The target is an oxidoreductase from Coriobacteriia: MGYLGILVDVDYCTGCEACVLACQQEHGYTEREFGLKITKLGPLHIDEAKKDYQYDFIPQFTKWCDLCEERVGKGKQPTCVQHCQAQCLDWGRVEDLAKKVDREKQMIVAVKQA

The starting antibody Fv, numbered sequentially along each chain: VH: EVQLVESGGGLVQPGGSLRLSCAASGFTISDVYMHWVRQAPGKGLEWVASIDPKDGDTYYADSVKGRFTISADTSKNTAYLQMNSLRAEDTAVYYCARTEKLGGTELDYWGQGTLVTVSS VL: DIQMTQSPSSLSASVGDRVTITCRASQSDSYRVAWYQQKPGKAPKLLIYSTDNLQSGVPSRFSGSRSGTDFTLTISSLQPEDFATYYCQQHYDYLWTFGQGTKVEIK

Here is the predicted structure of the unmutated complex.
Amino acid sequence: MGYLGILVDVDYCTGCEACVLACQQEHGYTEREFGLKITKLGPLHIDEAKKDYQYDFIPQFTKWCDLCEERVGKGKQPTCVQHCQAQCLDWGRVEDLAKKVDREKQMIVAVKQA
Amino acid sequence: EVQLVESGGGLVQPGGSLRLSCAASGFTISDVYMHWVRQAPGKGLEWVASIDPKDGDTYYADSVKGRFTISADTSKNTAYLQMNSLRAEDTAVYYCARTEKLGGTELDYWGQGTLVTVSS
Amino acid sequence: DIQMTQSPSSLSASVGDRVTITCRASQSDSYRVAWYQQKPGKAPKLLIYSTDNLQSGVPSRFSGSRSGTDFTLTISSLQPEDFATYYCQQHYDYLWTFGQGTKVEIK
């Protein structure tokens, strides 16, 4: 038994929140309901002498997310994936997404049992 | 073991009718989309119709709209294709296939097909 | 019109050759295709799903890729059992659309 999920490439996320707004529009959510939100991590001062800092925007998924079941049934992608301007989101079977990991700070979130 | 078995093909005259069956085993058809895909002799694959057996939603290629009806009986785990007003160009092997609803767009399992010949 | 334009229609190749087959989707937001192999008298068999995922039991010499609306099936080293007809397919806006097929023949 497997899961469907989302691959997030944290290095590429700009924090623009287009995915958050697209999700709200697609599902008719109120201003207090979110399929996902962007959180911030940092700035973290990894090595001051080398000016090595980390400051990330991280999409995080909530219980409202259904992986856009209706859209996917029509042959379209989840709306957050389609509307990510940085193209930092992918979706699919978790085992398939795992094969695509090729960089640090790529994350896979399991969203729905398949 | 997932299996799809088509039946009901045969020889029919133009303007006639025929009903195809696709008996499924090893999975529950309400969990998938069910499809009919046809292949005329020496030709490529042509999608015909699809159904979501859980909700009853149906989809048809333009070439068969108004003449063919896809249906499903979840209690028998079987999909059907009712073909009316048959034409010579409907002559083909008819395959039954399935697609997993979430995450899938592919026809992952196919039956072996049933031949429909429309001829005077 | 939702279309998959597959090329070439046929090709001749020798065992060991690298073979490339291309499908172009008519919609600019098409994002995923599947590839099928069909041998004479048999049902099609799924090879690649979601553009680049290998179906279980399919040899690793098969691969898929995407560049924009162009989707490619590659056989890295053709084997005798690979002589068959290959089809691409997409699901878009409630339609399942196949390419016209590519017959791969022994030279």
């Amino acid at each position: 038994m497997g899961y469907l999920g989302i691959l997030v490439d944290v290095d590429y996320c700009t924090g623009c929140e287009a995915c958050v707004l697209a999700c709200q529009q697609e599902h008719g959510y109120t201003e207090r309901e979110f399929g996902l939100k962007i959180t911030k991590l940092g700035p973290l001062h990894i090595d001051e002498a080398k000016k090595d800092y980390q400051y990330d925007f991280i999409p995080q998924f909530t219980k409202w997310c259904d992986l856009c079941e209706e859209r996917v049934g029509k042959g379209k992608q989840p709306t957050c994936v389609q509307h990510c301007q940085a193209q930092c989101l992918d979706w699919g079977r978790v085992e398939d997404l795992a094969k695509k990991v090729d960089r640090e700070k790529q994350m896979i979130v399991a969203v729905k049992q398949a | 073991e997932v299996q799809l078995v088509e039946s009901g093909g045969g020889l029919v005259q133009p303007g006639g009718s025929l009903r195809l069956s696709c008996a499924a085993s090893g999975f529950t058809i309400s969990d998938v989309y069910m499809h009919w895909v046809r292949q005329a002799p020496g030709k490529g694959l042509e999608w015909v119709a699809s159904i979501d057996p859980k909700d009853g939603d149906t989809y048809y290629a333009d070439s068969v709209k108004g003449r063919f009806t896809i249906s499903a009986d979840t209690s028998k785990n079987t999909a059907y294709l009712q073909m009316n007003s048959l034409r010579a160009e409907d002559t083909a092997v008819y395959y039954c296939a399935r697609t997993e609803k979430l995450g899938g767009t592919e026809l992952d399992y196919w039956g072996q097909g049933t031949l429909v010949t429309v001829s005077s | 019109d939702i279309q998959m334009t597959q090329s070439p229609s046929s090709l001749s190749a020798s065992v060991g050759d690298r073979v490339t087959i291309t499908c172009r989707a008519s919609q600019s937001d098409s994002y995923r295709v599947a590839w099928y192999q069909q041998k004479p008298g048999k049902a099609p068999k799924l090879l690649i799903y979601s553009t680049d995922n290998l179906q279980s039991g399919v040899p690793s010499r098969f691969s898929g890729s995407r560049s924009g609306t162009d989707f490619t099936l590659t056989i890295s080293s053709l084997q005798p059992e690979d002589f068959a007809t290959y089809y691409c397919q997409q699901h878009y806006d409630y339609l399942w659309t196949f390419g016209q097929g590519t017959k791969v023949e022994i030279k």

All structures and effects described here come from computational prediction, not measurement.

What happens when VL Y31R and VL D52N are made together?

Result: The mutant is predicted to bind much worse than the starting design, which remains the reference, the best design so far. In the reference, VL Y31 lies against target K76, Q77 and W91, and VL D52 forms a salt bridge with target K100. The mutant cannot be placed reliably, but its extra positive charge may suit this lysine-rich surface poorly.

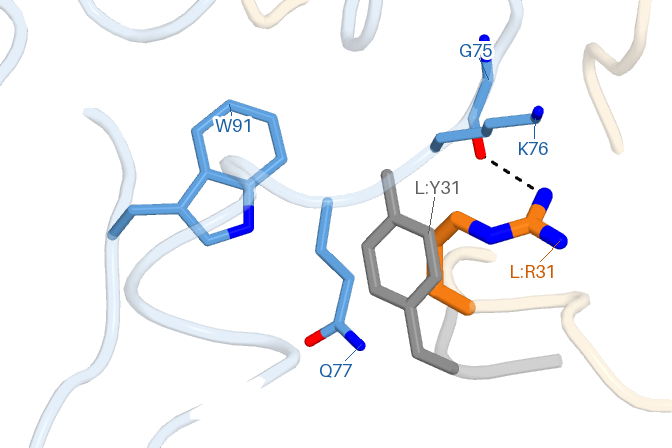
VL Y31R beside target K76, Q77 and W91, with the old side chain gray, the new one orange and target residues blue. Each close-up shows one of several predicted models, with close polar atoms joined by dashes; the text goes by what most predictions agree on, which may be fewer bonds.

What about VL Y31S with VL R32K?

Result: This pair is predicted to be advantageous and becomes the reference. VL S31 hydrogen-bonds to target W91 and makes a backbone hydrogen bond with target G75, while VL K32 keeps the arginine's salt bridge to target D90. Smaller side chains may let CDR-L1 sit closer, though neither mutation is tested alone.

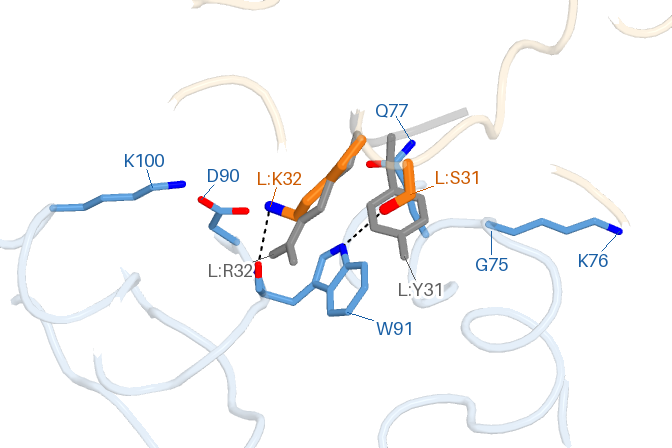
VL Y31S and R32K near target G75, D90 and W91, with the old binder laid onto the new pose.

How do VH E106Y and VL Y92Q fare?

Result: They give a far poorer predicted binder, with no dependable pose, and are dropped. They remove an acid that pairs with target R93 and a ring that rests on target K76. Either loss could be responsible.

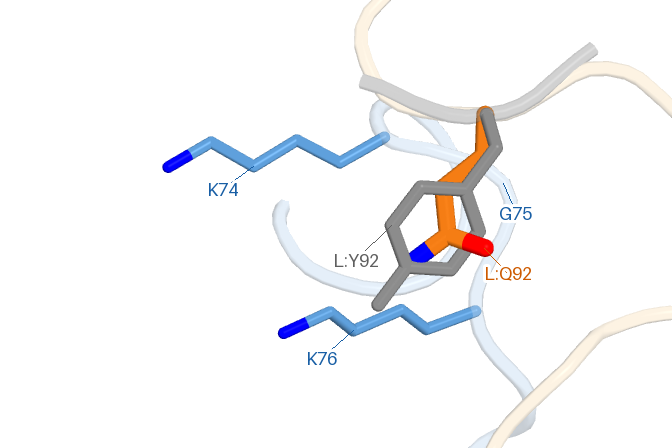
VL Y92Q beside target K74, G75 and K76.

What does VL S30E do?

Result: It is predicted to bind worse and is not kept. Both serine and glutamate only graze target G75 and Q77, so the cost seems indirect. Neighbouring VL D29 loses its salt bridge to target R71 and its backbone bond to target Q77, and VL S31 loses its hydrogen bond to target W91.

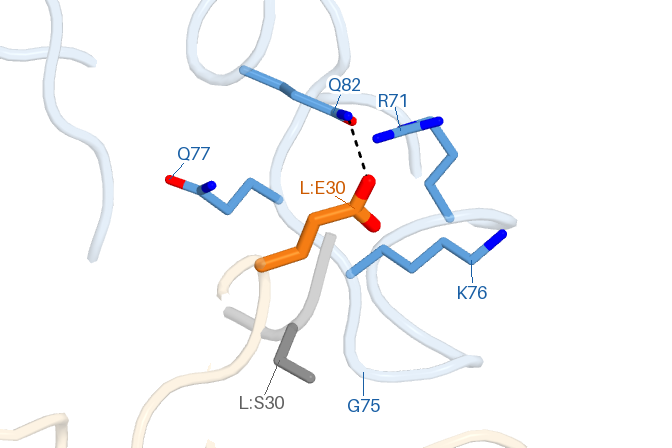
VL S30E near target R71, G75 and Q77.

What if VH G104P accompanies VL S31Y?

Result: The combination is predicted to be damaging, so the reference stands. The tyrosine touches target G75 and W91 without the serine's hydrogen bonds, and VL D29 loses its bonds to target R71 and Q77. VH P104, like the glycine, hardly meets target R93, but the VH E106 salt bridge to that arginine disappears. Both mutations may contribute.

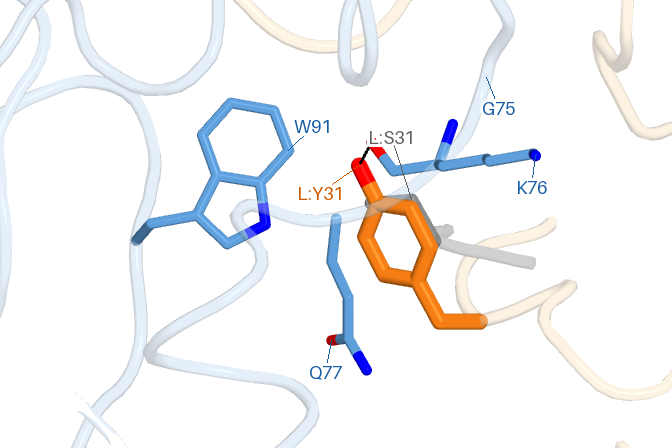
VL S31Y beside target G75, K76, Q77 and W91.

What comes of VH L102I with VH G103V?

Result: This mutant is predicted to bind better and is the new reference. VH I102 stays against target L4, R93 and A114, and VH V103 brushes target W91. The contacts do not explain the gain, since target R93 loses a backbone hydrogen bond from VH 102 and its salt bridge with VH E106. Beta-branched residues might help by stiffening CDR-H3.

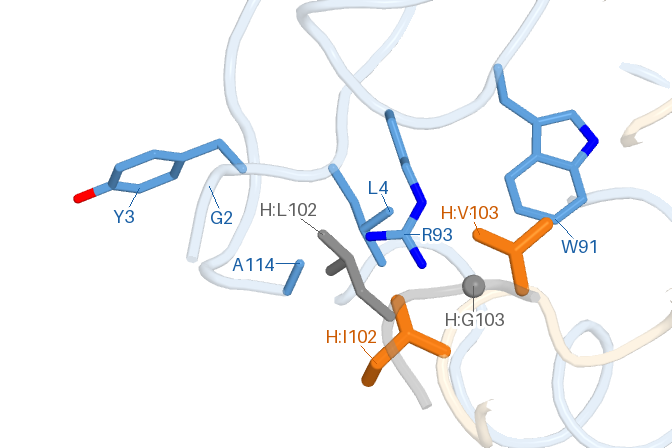
VH L102I and G103V near target L4, W91, R93 and A114.

How does VL D29N combine with VL S31Y?

Result: The pair is predicted to be severely damaging and is discarded. No reliable complex emerges. Asparagine lacks the charge that VL D29 offers target R71, and tyrosine may crowd the target loop from G75 to Q77, where serine fits closely.

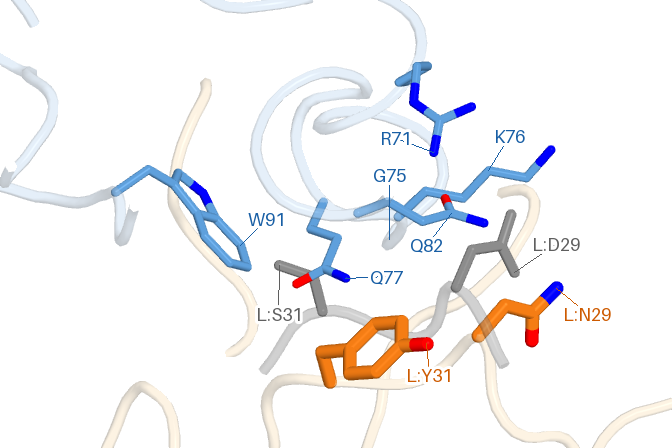
VL D29N and S31Y near target R71, G75, Q77 and W91.

And VL D29S with VL D52Y?

Result: This is a much poorer predicted binder, and the reference is unchanged. The mutant's placement is uncertain, but it lacks the acids that pair with target R71 and K100. Losing either charge, or adding the bulky ring, could account for the drop.

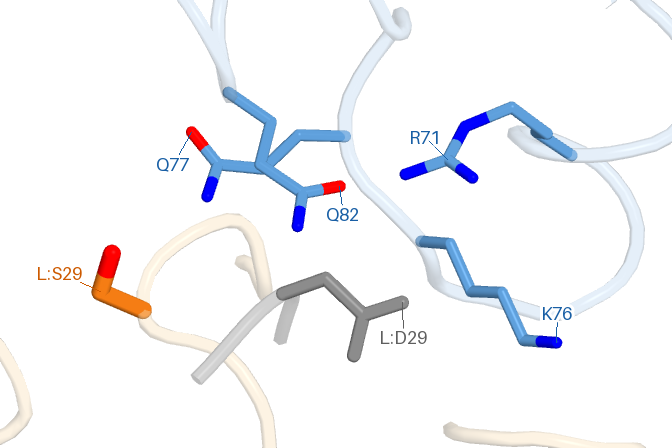
VL D29S near target R71, K76 and Q77, with the mutant laid onto the reference pose.

What is the effect of VL Y92D?

Result: It is predicted to bind far worse, yields no trustworthy pose and is set aside. VL Y92 lies against target K76. An acid might seem a natural partner for lysine, but this position appears to need tyrosine's broad surface or its hydroxyl more than a charge.

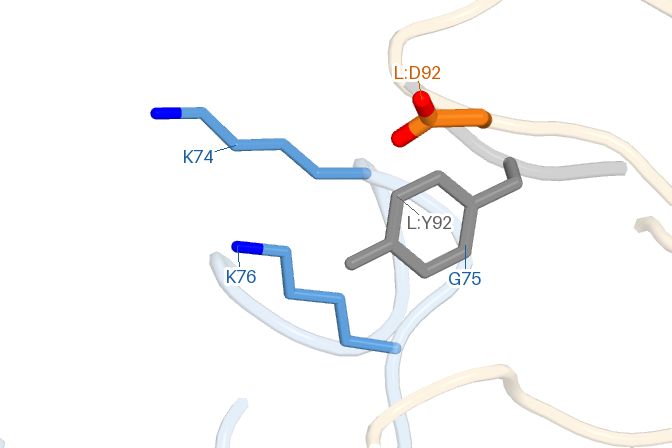
VL Y92D beside target K74, G75 and K76.

What follows from VH V103L plus VL S31L?

Result: The mutant is predicted to bind much worse, so neither leucine is kept. In the reference, VH V103 only skims target W91, whereas VL S31 hydrogen-bonds to it. Replacing that small polar residue is the likelier cause, although without a settled pose or single mutants this is an inference.

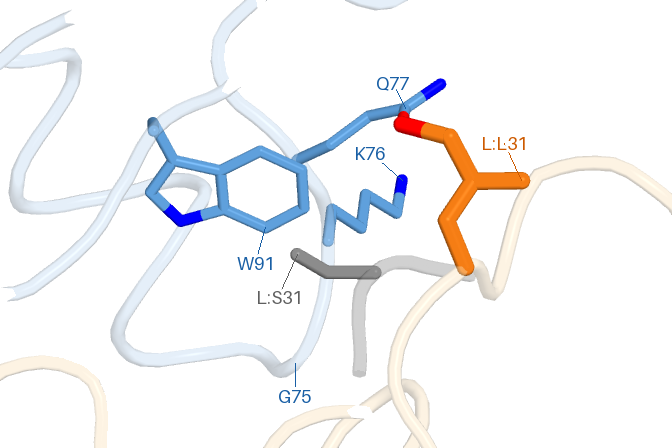
VL S31L beside target G75, K76, Q77 and W91.

How does the design respond to VL K32M and VL D93Y?

Result: They are predicted to be strongly damaging and are not carried forward. In the reference, VL K32 pairs with target D90 and VL D93 with target K76. The mutant's binding mode is unresolved, but neither uncharged replacement can form a salt bridge.

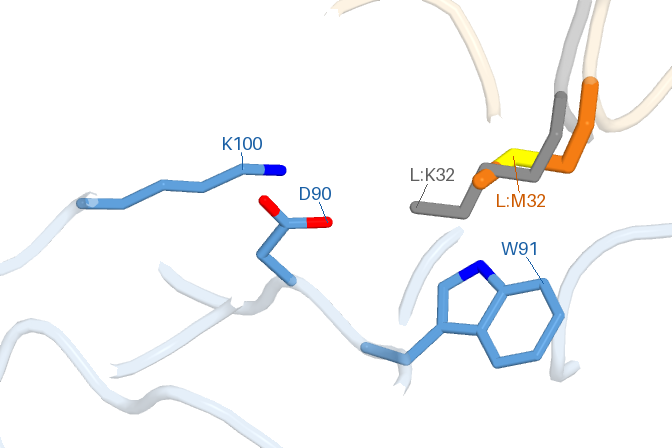
VL K32M near target D90, W91 and K100.

What does VL Y92F change?

Result: It makes a far poorer predicted binder, so tyrosine stays. The ring still meets target K76, but VL S31 loses its hydrogen bond to target W91 and VL H91 its contact with target K74. New contacts from VH V103 to target L4 and VH E106 to target R93 do not compensate. The missing hydroxyl may help position the VL loops, though it has no evident target partner.

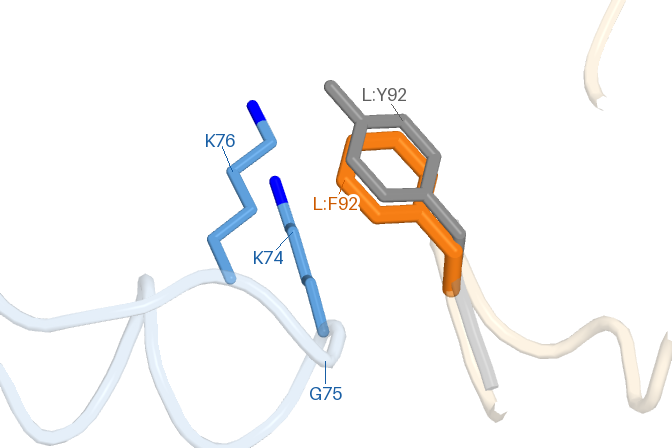
VL Y92F beside target K74, G75 and K76.

How does VL N53Q fare?

Result: It is a better predicted binder and becomes the reference. Glutamine, like asparagine, leans on D96 in a target helix, and VL K32 no longer sits close to the like charge of target K100. The longer side chain may allow a small shift that eases this repulsion.

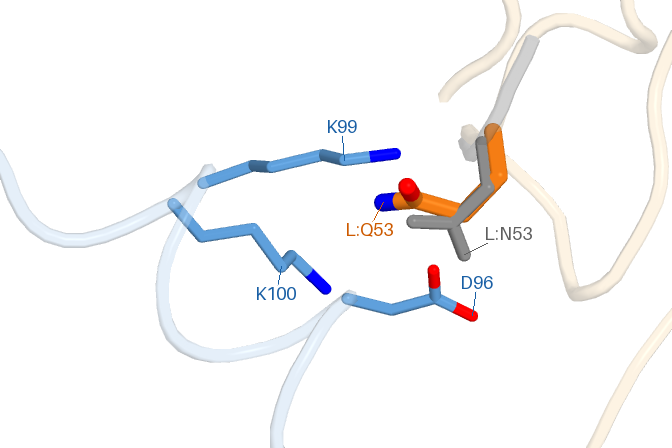
VL N53Q near target D96, K99 and K100.

What happens with VL D29Q?

Result: It is predicted to bind much worse and is rejected. The aspartate's salt bridge to target R71 and backbone bond to target Q77 give way to glancing contacts, and VL S31 loses its hydrogen bonds to target G75 and W91. This single mutation suggests that the short acid anchors CDR-L1.

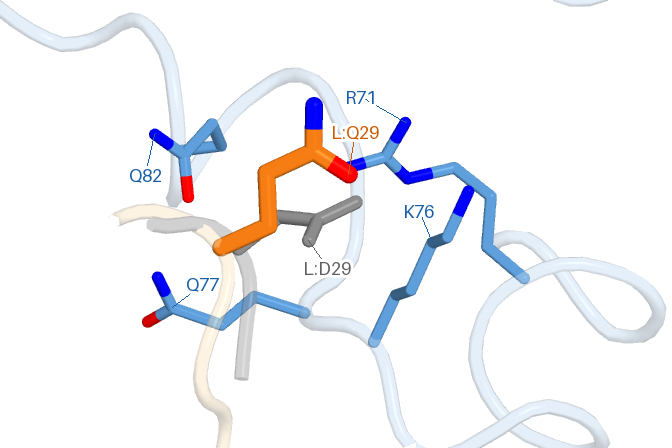
VL D29Q near target R71, K76, Q77 and Q82.

What about VL D93E?

Result: It is predicted to be tolerated, with about the same binding, and the reference keeps aspartate. Glutamate preserves the backbone bond to target K74 and the salt bridge to target K76. It also lies against that second lysine, to no clear benefit.

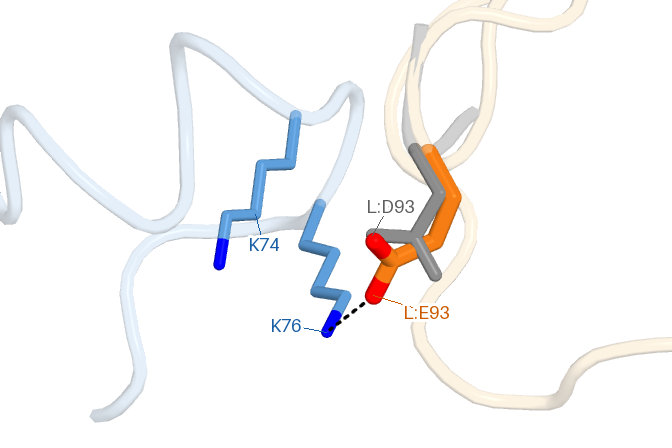
VL D93E beside target K74 and K76.

What does the framework mutation VL Y49M do?

Result: It is predicted to be damaging and is left out. VL Y49 rests on target D96 and hydrogen-bonds to it. Methionine has neither ring nor hydroxyl and finds no lasting target contact. VL S30 gains a backbone hydrogen bond to target Q77, but VL K32 is again close to target K100.

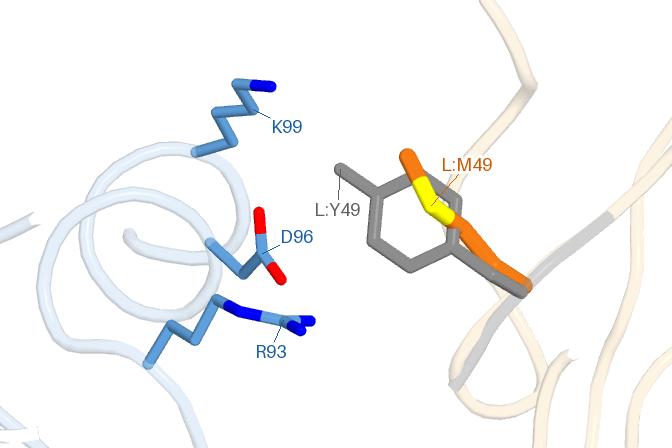
VL Y49M near target R93, D96 and K99.

What if VL S31H is paired with VL K32L?

Result: The mutant is predicted to bind far worse, and the reference holds. It cannot be positioned with confidence. Histidine may be too large for the serine's place against the target loop, and leucine cannot replace lysine's salt bridge to target D90.

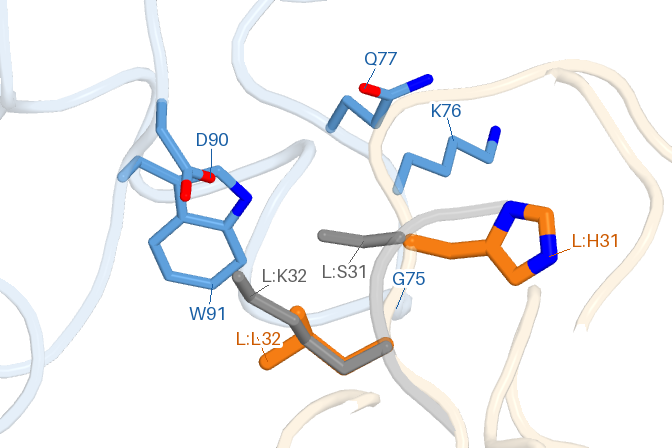
VL S31H and K32L near target G75, D90 and W91, with the mutant laid onto the reference pose.

Which design is best overall?

It carries VH L102I and G103V with VL Y31S, R32K and N53Q, and is predicted to bind far better than the start: VH: EVQLVESGGGLVQPGGSLRLSCAASGFTISDVYMHWVRQAPGKGLEWVASIDPKDGDTYYADSVKGRFTISADTSKNTAYLQMNSLRAEDTAVYYCARTEKIVGTELDYWGQGTLVTVSS VL: DIQMTQSPSSLSASVGDRVTITCRASQSDSSKVAWYQQKPGKAPKLLIYSTDQLQSGVPSRFSGSRSGTDFTLTISSLQPEDFATYYCQQHYDYLWTFGQGTKVEIK

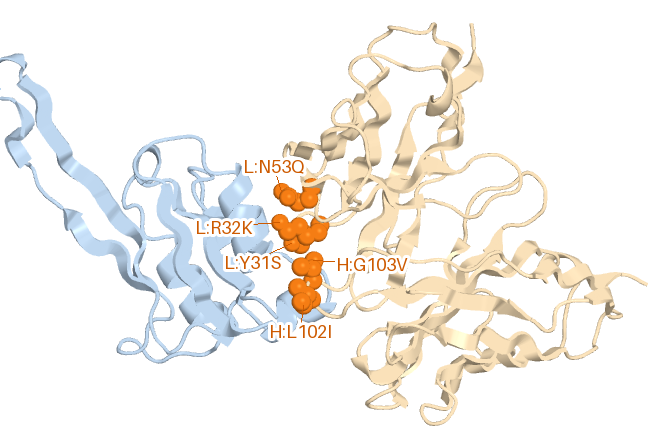
The final complex, with the target pale blue, the binder pale orange and side chains that differ from the start as orange spheres.

What does this target want from a binder?

The predictions favor a close, charge-matched fit to the target's basic stretch from R71 to Q77. That means aspartate at VL 29 for target R71, a small polar serine at VL 31 for target G75 and W91, and either acid at VL 93 for target K76. VL 92 calls for tyrosine, with even phenylalanine a poor substitute, while VL H91 and Y94 cover target K74.

On the target's strands, the favored design pairs VL K32 with target D90 and VH E100 and E106 with target R93, and sets the branched hydrophobic VH I102 and V103 against target L4 and W91. Along the following helix, VL Y49 and Q53 meet target D96, and VL D52 pairs with target K100.

The predictions argue against removing salt-bridging charges, placing glutamate at VL 30, enlarging VL 31 or replacing the tyrosines at VL 49 and 92. Single mutants support the preferences at VL 29, 30, 49, 53 and 92, while the others rest mainly on paired mutations or modelled contacts.